Substitutions in a minibinder against a DUF4160 protein

The surface that this binder covers, on a DUF4160 domain-containing protein from Alphaproteobacteria, consists of a strand, a helix and the loops adjoining them. It mixes leucine, proline and aromatic side chains with polar and acidic groups. The binder is a helical protein of 72 residues that initially meets this surface mainly through its third helix, with further contacts from the first and fourth.

Target sequence: MPTVLTIRNIRVAIYTNDHPPPHVHALKGNQAEARFKLNCPEGPVELWDHEGFRLSELNEISAAITDHLGDICRKWREIHG

Starting binder sequence: QRELLRILAAMQNYGGFSYEEIKELVELLKGSPLSRREKILFYNAFSINAINNDLSKEEVEELKAAFLAAIA

None of these binders has been made or assayed, so every structure and every effect on binding is a prediction. Each step applies substitutions to the baseline, meaning the best binder so far, and is judged against it.

1. Two substitutions in the third helix, I to M at position 48 and N to W at position 49, are predicted to diminish binding sharply. In the baseline, binder I48 rests against target L47, L55, L58 and N59, while binder N49 only grazes target L55. The variant cannot be placed reliably on the target. A flexible methionine may fit the leucine patch less well, or tryptophan may be too bulky, but the pair does not separate these possibilities. Neither is kept.

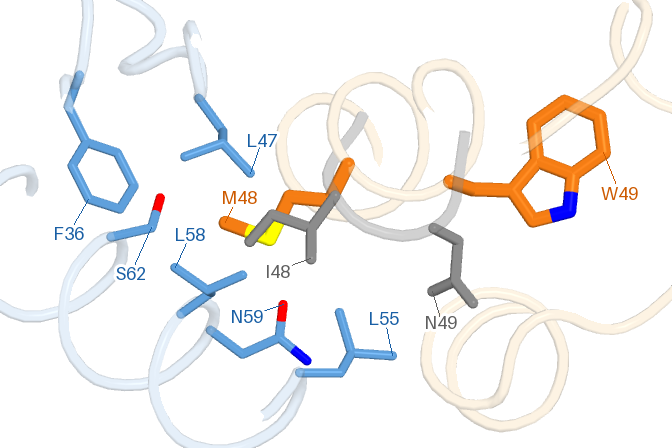
I to M at position 48 and N to W at position 49 near target L47, L55, L58 and N59, with old side chains gray, new ones orange and target residues blue. The close-ups each come from a single predicted structure, whose polar contacts are dashed; some don't hold up in repeat predictions, and the text doesn't count them.

2. S to Q at position 47, also in the third helix, is predicted to boost binding. The serine hardly reaches target E46 and L47, whereas glutamine lies against both and hydrogen-bonds to the backbone of L47. Its extra length probably lets the amide reach the strand. Nearby, binder N44 trades its hydrogen bond with target T66 for one with the backbone of target V45. This variant becomes the baseline.

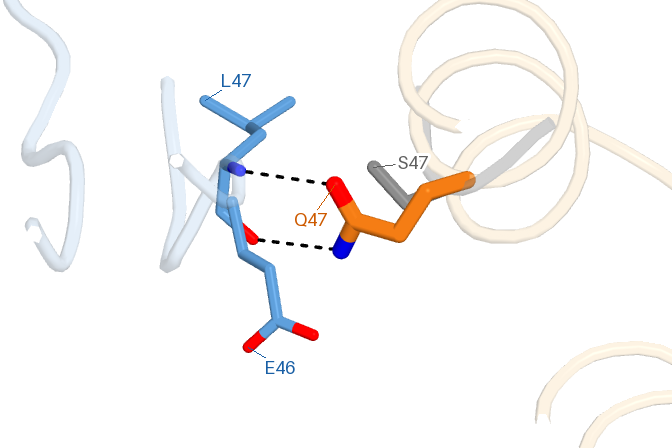
S to Q at position 47, beside target E46 and L47.

3. Combining N to G at position 44 with A to S at position 45 is predicted to diminish binding. Glycine gives up the asparagine's hydrogen bond to the target V45 backbone and its packing against target S62, and it may also loosen the third helix. Binder I48 loses target L55 as well. A hydrogen bond from the new serine to target N59 and a salt bridge from binder R36 to target E42 apparently fail to compensate. The baseline stands.

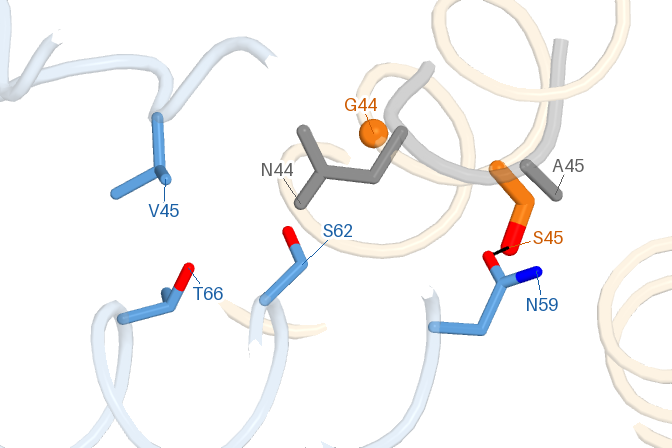
N to G at position 44 and A to S at position 45, with target V45, N59, S62 and T66.

4. This step pairs Y to W at position 14, in the first helix, with L to Q at position 68, in the fourth, and is predicted to diminish binding greatly. Binder Y14 only brushes target L55, while binder L68 sits against target P44. Putting a polar amide beside that proline ring could be costly, as could enlarging the aromatic residue, but the variant gives no dependable arrangement in which to check. Both substitutions are dropped.

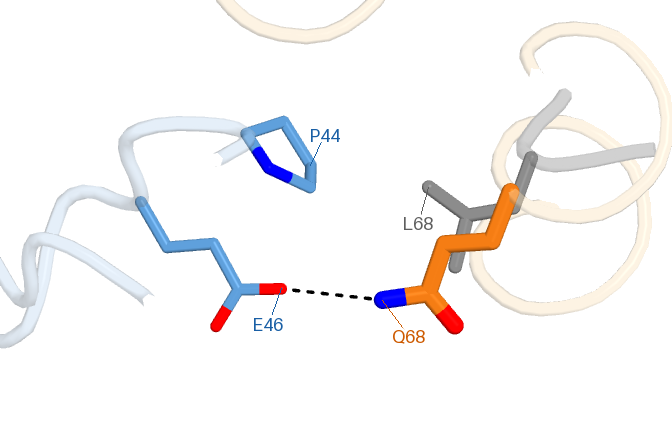
L to Q at position 68, near target P44 and E46.

5. K to R at position 64 is predicted to leave binding essentially unchanged. Either side chain forms a salt bridge from the fourth helix to target E46, which suggests that the two positive groups serve equally well here. The baseline keeps its lysine.

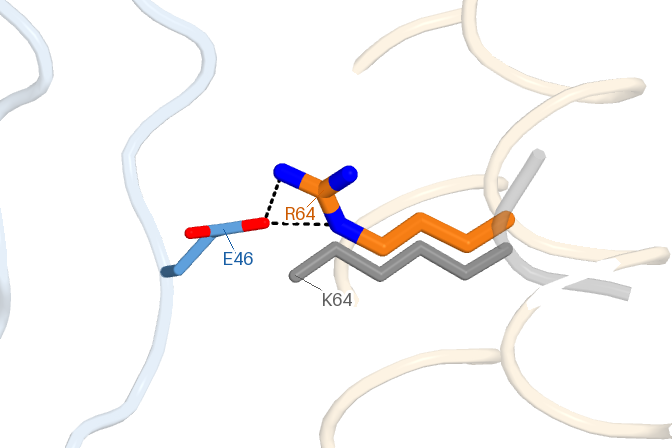
K to R at position 64, opposite target E46.

6. In the third helix, L to E at position 41 is predicted to diminish binding. Leucine packs against target A63, but glutamate finds no lasting partner, plausibly because an alanine methyl group offers nothing to a charge. Binder R37 gains contact with target T66 and binder N44 a hydrogen bond to target S62, while binder I48 loses target L55. The leucine stays.

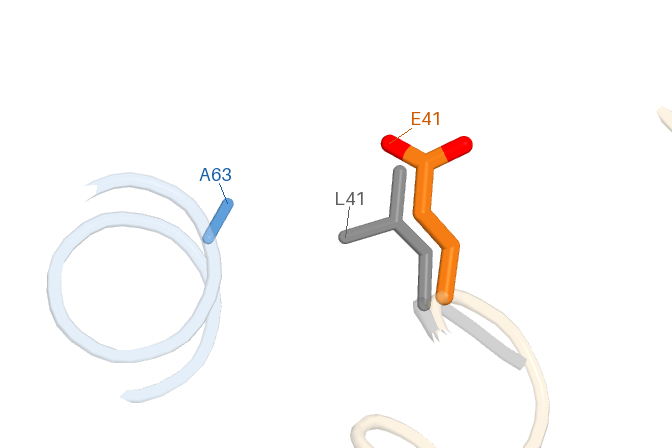
L to E at position 41, next to target A63.

7. Made together in the first helix, Q to N at position 12 and N to S at position 13 are predicted to diminish binding severely. Binder Q12 meets target N59 through packing and a backbone hydrogen bond, and binder N13 skims target L55 and S56. With both side chains shortened, the binder's placement becomes uncertain. Lost reach toward target N59 is one possible cause, though neither substitution is examined alone. The pair is discarded.

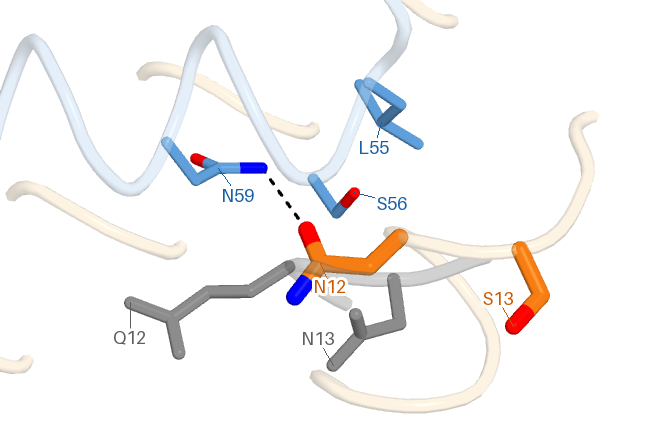
Q to N at position 12 and N to S at position 13, with target L55, S56 and N59.

8. On its own, Q to E at position 12 is predicted to diminish binding steeply. The glutamine's contacts with target N59 give way to a complex with no well-defined geometry. Since glutamate is nearly the same size and shape, the likely difficulty is the added negative charge or the loss of the amide's hydrogen-bond donor. Glutamine is retained.

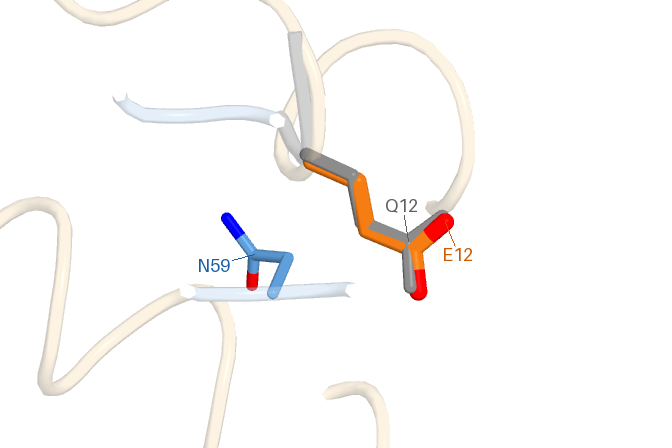
Q to E at position 12, beside target N59.

9. The combination of Q to I at position 12 and A to H at position 45 is predicted to diminish binding by a wide margin. Both positions face target N59, which binder Q12 engages directly and binder A45 touches only lightly. A branched side chain and an imidazole ring might crowd that asparagine, but without a trustworthy placement of the variant this remains conjecture. The baseline is unchanged.

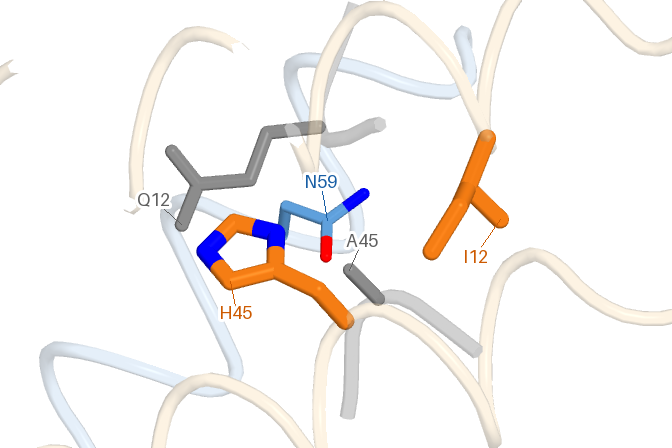
Q to I at position 12 and A to H at position 45, overlaid on the baseline's pose near target N59.

10. N to Q at position 44 and N to F at position 52, both in the third helix, are together predicted to boost binding. Glutamine preserves the hydrogen bond to the target V45 backbone, adds one to target T66, and packs against target P44 and V45 instead of S62. Where binder N52 scarcely meets target H50 and L55, phenylalanine lies on target L55 and L58, probably shielding their nonpolar surface from water. Either substitution could account for the gain, which comes even though binder R36 loses its hydrogen bond to the target E42 backbone, binder R37 its salt bridge with target D67, and binder L41 its contact with target A63. Both enter the baseline.

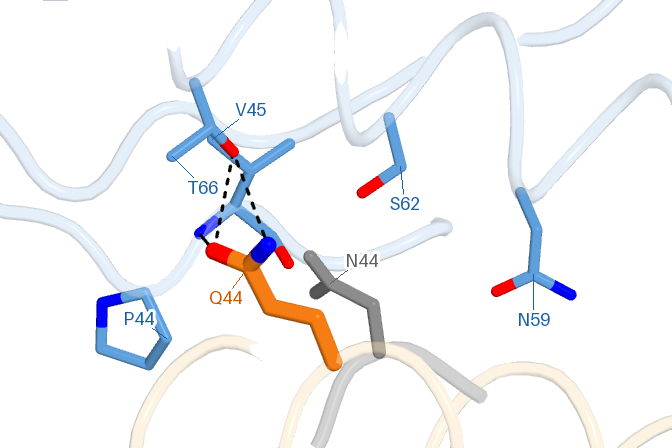
N to Q at position 44, among target P44, V45, S62 and T66.

11. Introducing R to Y at position 36 and Y to V at position 43, early in the third helix, is predicted to diminish binding. The arginine's salt bridge with target E42 disappears, and its replacement makes no stable contact. Valine still touches target P44 but lacks the packing and hydrogen bond that binder Y43 offers target E46. These losses at acidic residues seem to outweigh the restored contacts of binder R37 and L41 and a new hydrogen bond from binder Q44 to target S62. Neither substitution is adopted.

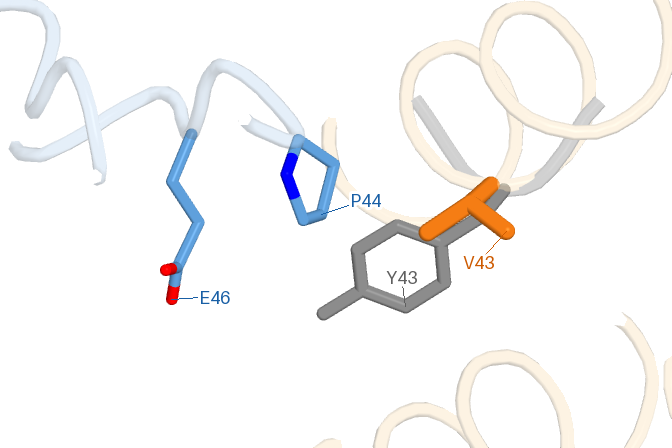
Y to V at position 43, with target P44 and E46.

12. I to F at position 51, accompanied by N to G at position 53, is predicted to boost binding. Near the end of the third helix, isoleucine contacts only target L47, whereas the broader phenylalanine spans target L47 and W48. Binder position 53 lies in a loop and has no persistent target contact before or after. The wider nonpolar coverage is a plausible explanation, although glycine might also help the loop turn. Both are carried forward.

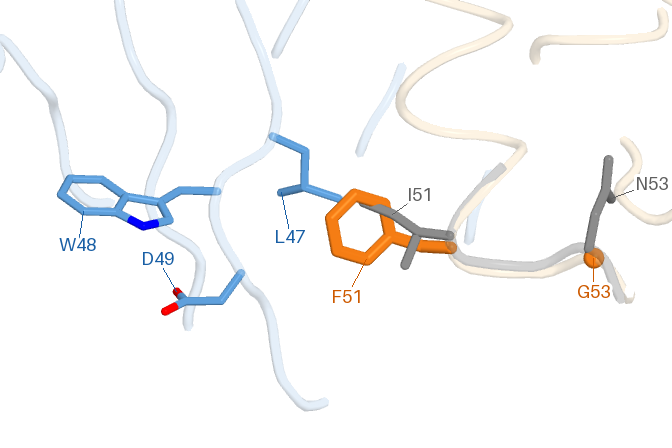
I to F at position 51 and N to G at position 53, with target L47, W48 and D49.

13. A pair of substitutions, Q to V at position 44 and N to V at position 49, is predicted to diminish binding. Binder V44 leans on target S62, giving up the glutamine's packing on target P44 and V45 and its hydrogen bonds to target T66 and the V45 backbone. Binder position 49 remains in marginal contact with target L55. Binder R36, R37 and L41 regain earlier contacts, but binder Q47 stops packing against target L47. The contacts point to the missing amide at position 44, though valines also tend to destabilize helices. The baseline holds.

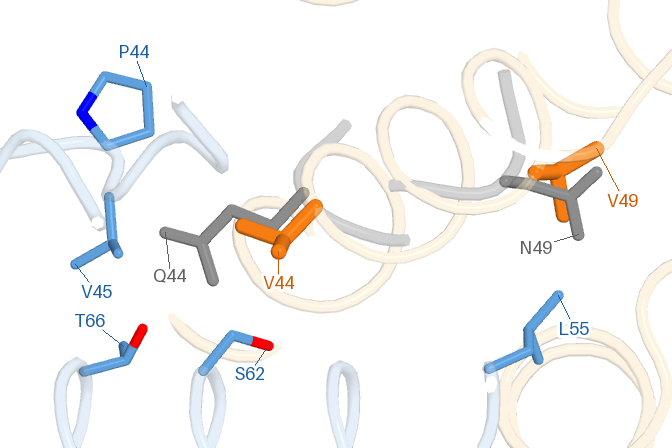
Q to V at position 44 and N to V at position 49, near target P44, V45, L55, S62 and T66.

14. I to G at position 48 is predicted to diminish binding drastically. The isoleucine nestles among target L47, L58 and N59, and without it the binder has no convincing position on the target. Glycine probably leaves a cavity in the middle of the interface while making the third helix more flexible. Isoleucine remains in the baseline.

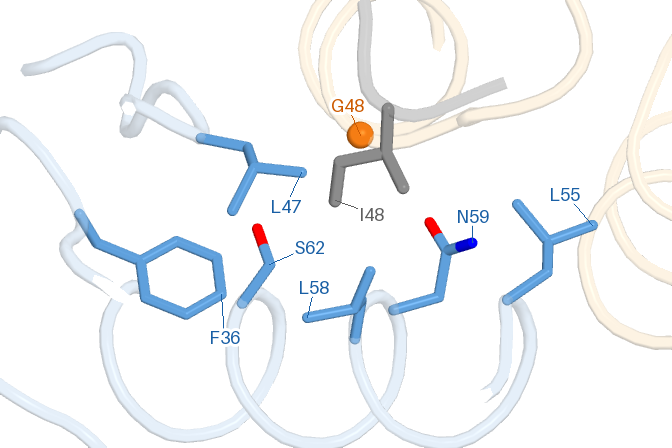
I to G at position 48, overlaid on the baseline's pose among target L47, L55, L58 and N59.

15. When Q to Y at position 12 joins F to L at position 51, the pair is predicted to diminish binding. Tyrosine maintains both the backbone hydrogen bond and the packing with target N59, so those contacts are not unique to glutamine. Leucine keeps target L47 but no longer reaches W48, and binder F52 loses a contact it has by now acquired with target H50. This fits a preference for an aromatic ring at position 51, without excluding a cost from the tyrosine. Neither is kept.

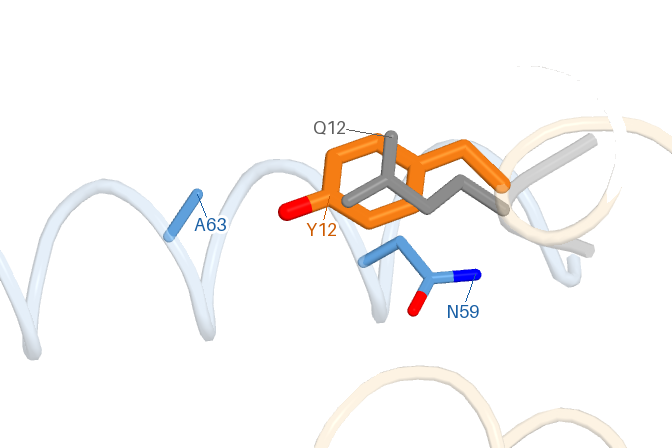
Q to Y at position 12, near target N59 and A63.

16. I to F at position 40 together with F to Y at position 52 is predicted to diminish binding strongly. Either residue at binder position 40 packs against target P44. The tyrosine stays on target L55 and L58, exchanges packing with target H50 for a hydrogen bond, and also bonds to the backbone of target F53 and L55, while binder Q44 loses its packing on target V45. These contacts do not explain so large a decline. Stripping water from the hydroxyl or accommodating the ring at position 40 may carry a cost. The variant is set aside.

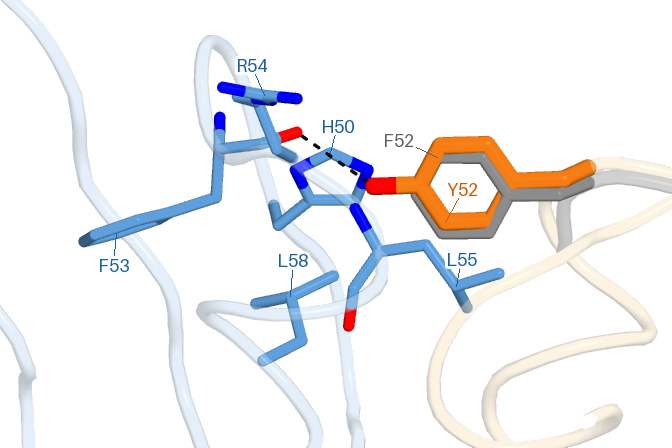
F to Y at position 52, among target H50, F53, R54, L55 and L58.

17. N to F at position 49, in the third helix, is predicted to boost binding. Phenylalanine, like asparagine, makes only glancing contact with target L55, and packing is lost between binder I40 and target P44 and between binder Q44 and target V45. The contacts therefore leave the gain unexplained, and an indirect effect on the helix is only a possibility. The substitution joins the baseline.

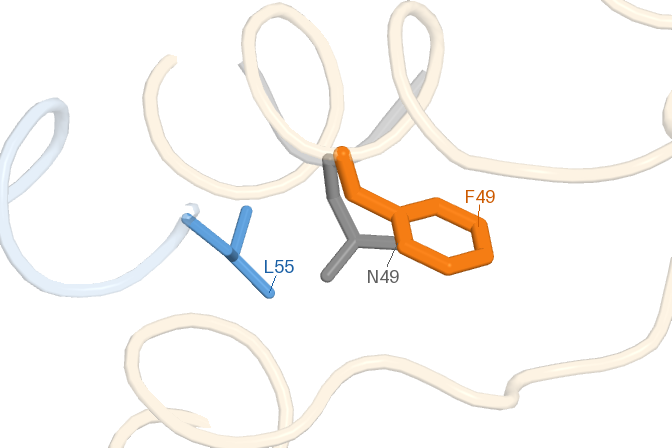
N to F at position 49, beside target L55.

The best design overall is the one from step 17, which is predicted to bind far better than the starting binder. It carries S to Q at position 47, N to Q at position 44, N to F at positions 49 and 52, I to F at position 51 and N to G at position 53, and its interface is modelled with confidence.

Final binder sequence: QRELLRILAAMQNYGGFSYEEIKELVELLKGSPLSRREKILFYQAFQIFAFFGDLSKEEVEELKAAFLAAIA

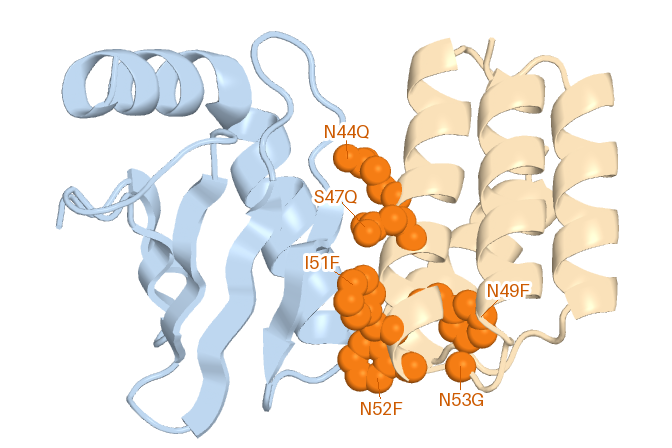
The whole final complex, with the target pale blue, the binder pale orange and the side chains that differ from the start as orange spheres.

Against this target, the predictions favor a helix that combines a nonpolar cluster with long polar side chains directed at the strand. Binder I48 supplies aliphatic bulk against target L47, L58 and N59. Aromatic rings extend the cluster, with binder F51 on target L47 and W48 and binder F52 on target H50, R54, L55 and L58, although each arrives alongside another substitution. Phenylalanine is also favored at binder position 49, despite little direct contact.

On the polar side, the predictions favor glutamines at binder positions 44 and 47, which hydrogen-bond to the backbone of target V45 and L47 respectively, with the clearer evidence at position 47. Binder Y43 covers target P44 and hydrogen-bonds to target E46, and a neutral Q12 in the binder's first helix holds target N59.

The clearest things to avoid are glycine at binder position 48 and glutamate at positions 12 and 41. Paired substitutions also argue, less directly, against glycine or valine at position 44, valine at 43, leucine at 51, and tyrosine at 52 combined with phenylalanine at 40. Additional hydrogen bonds alone do not ensure better predicted binding.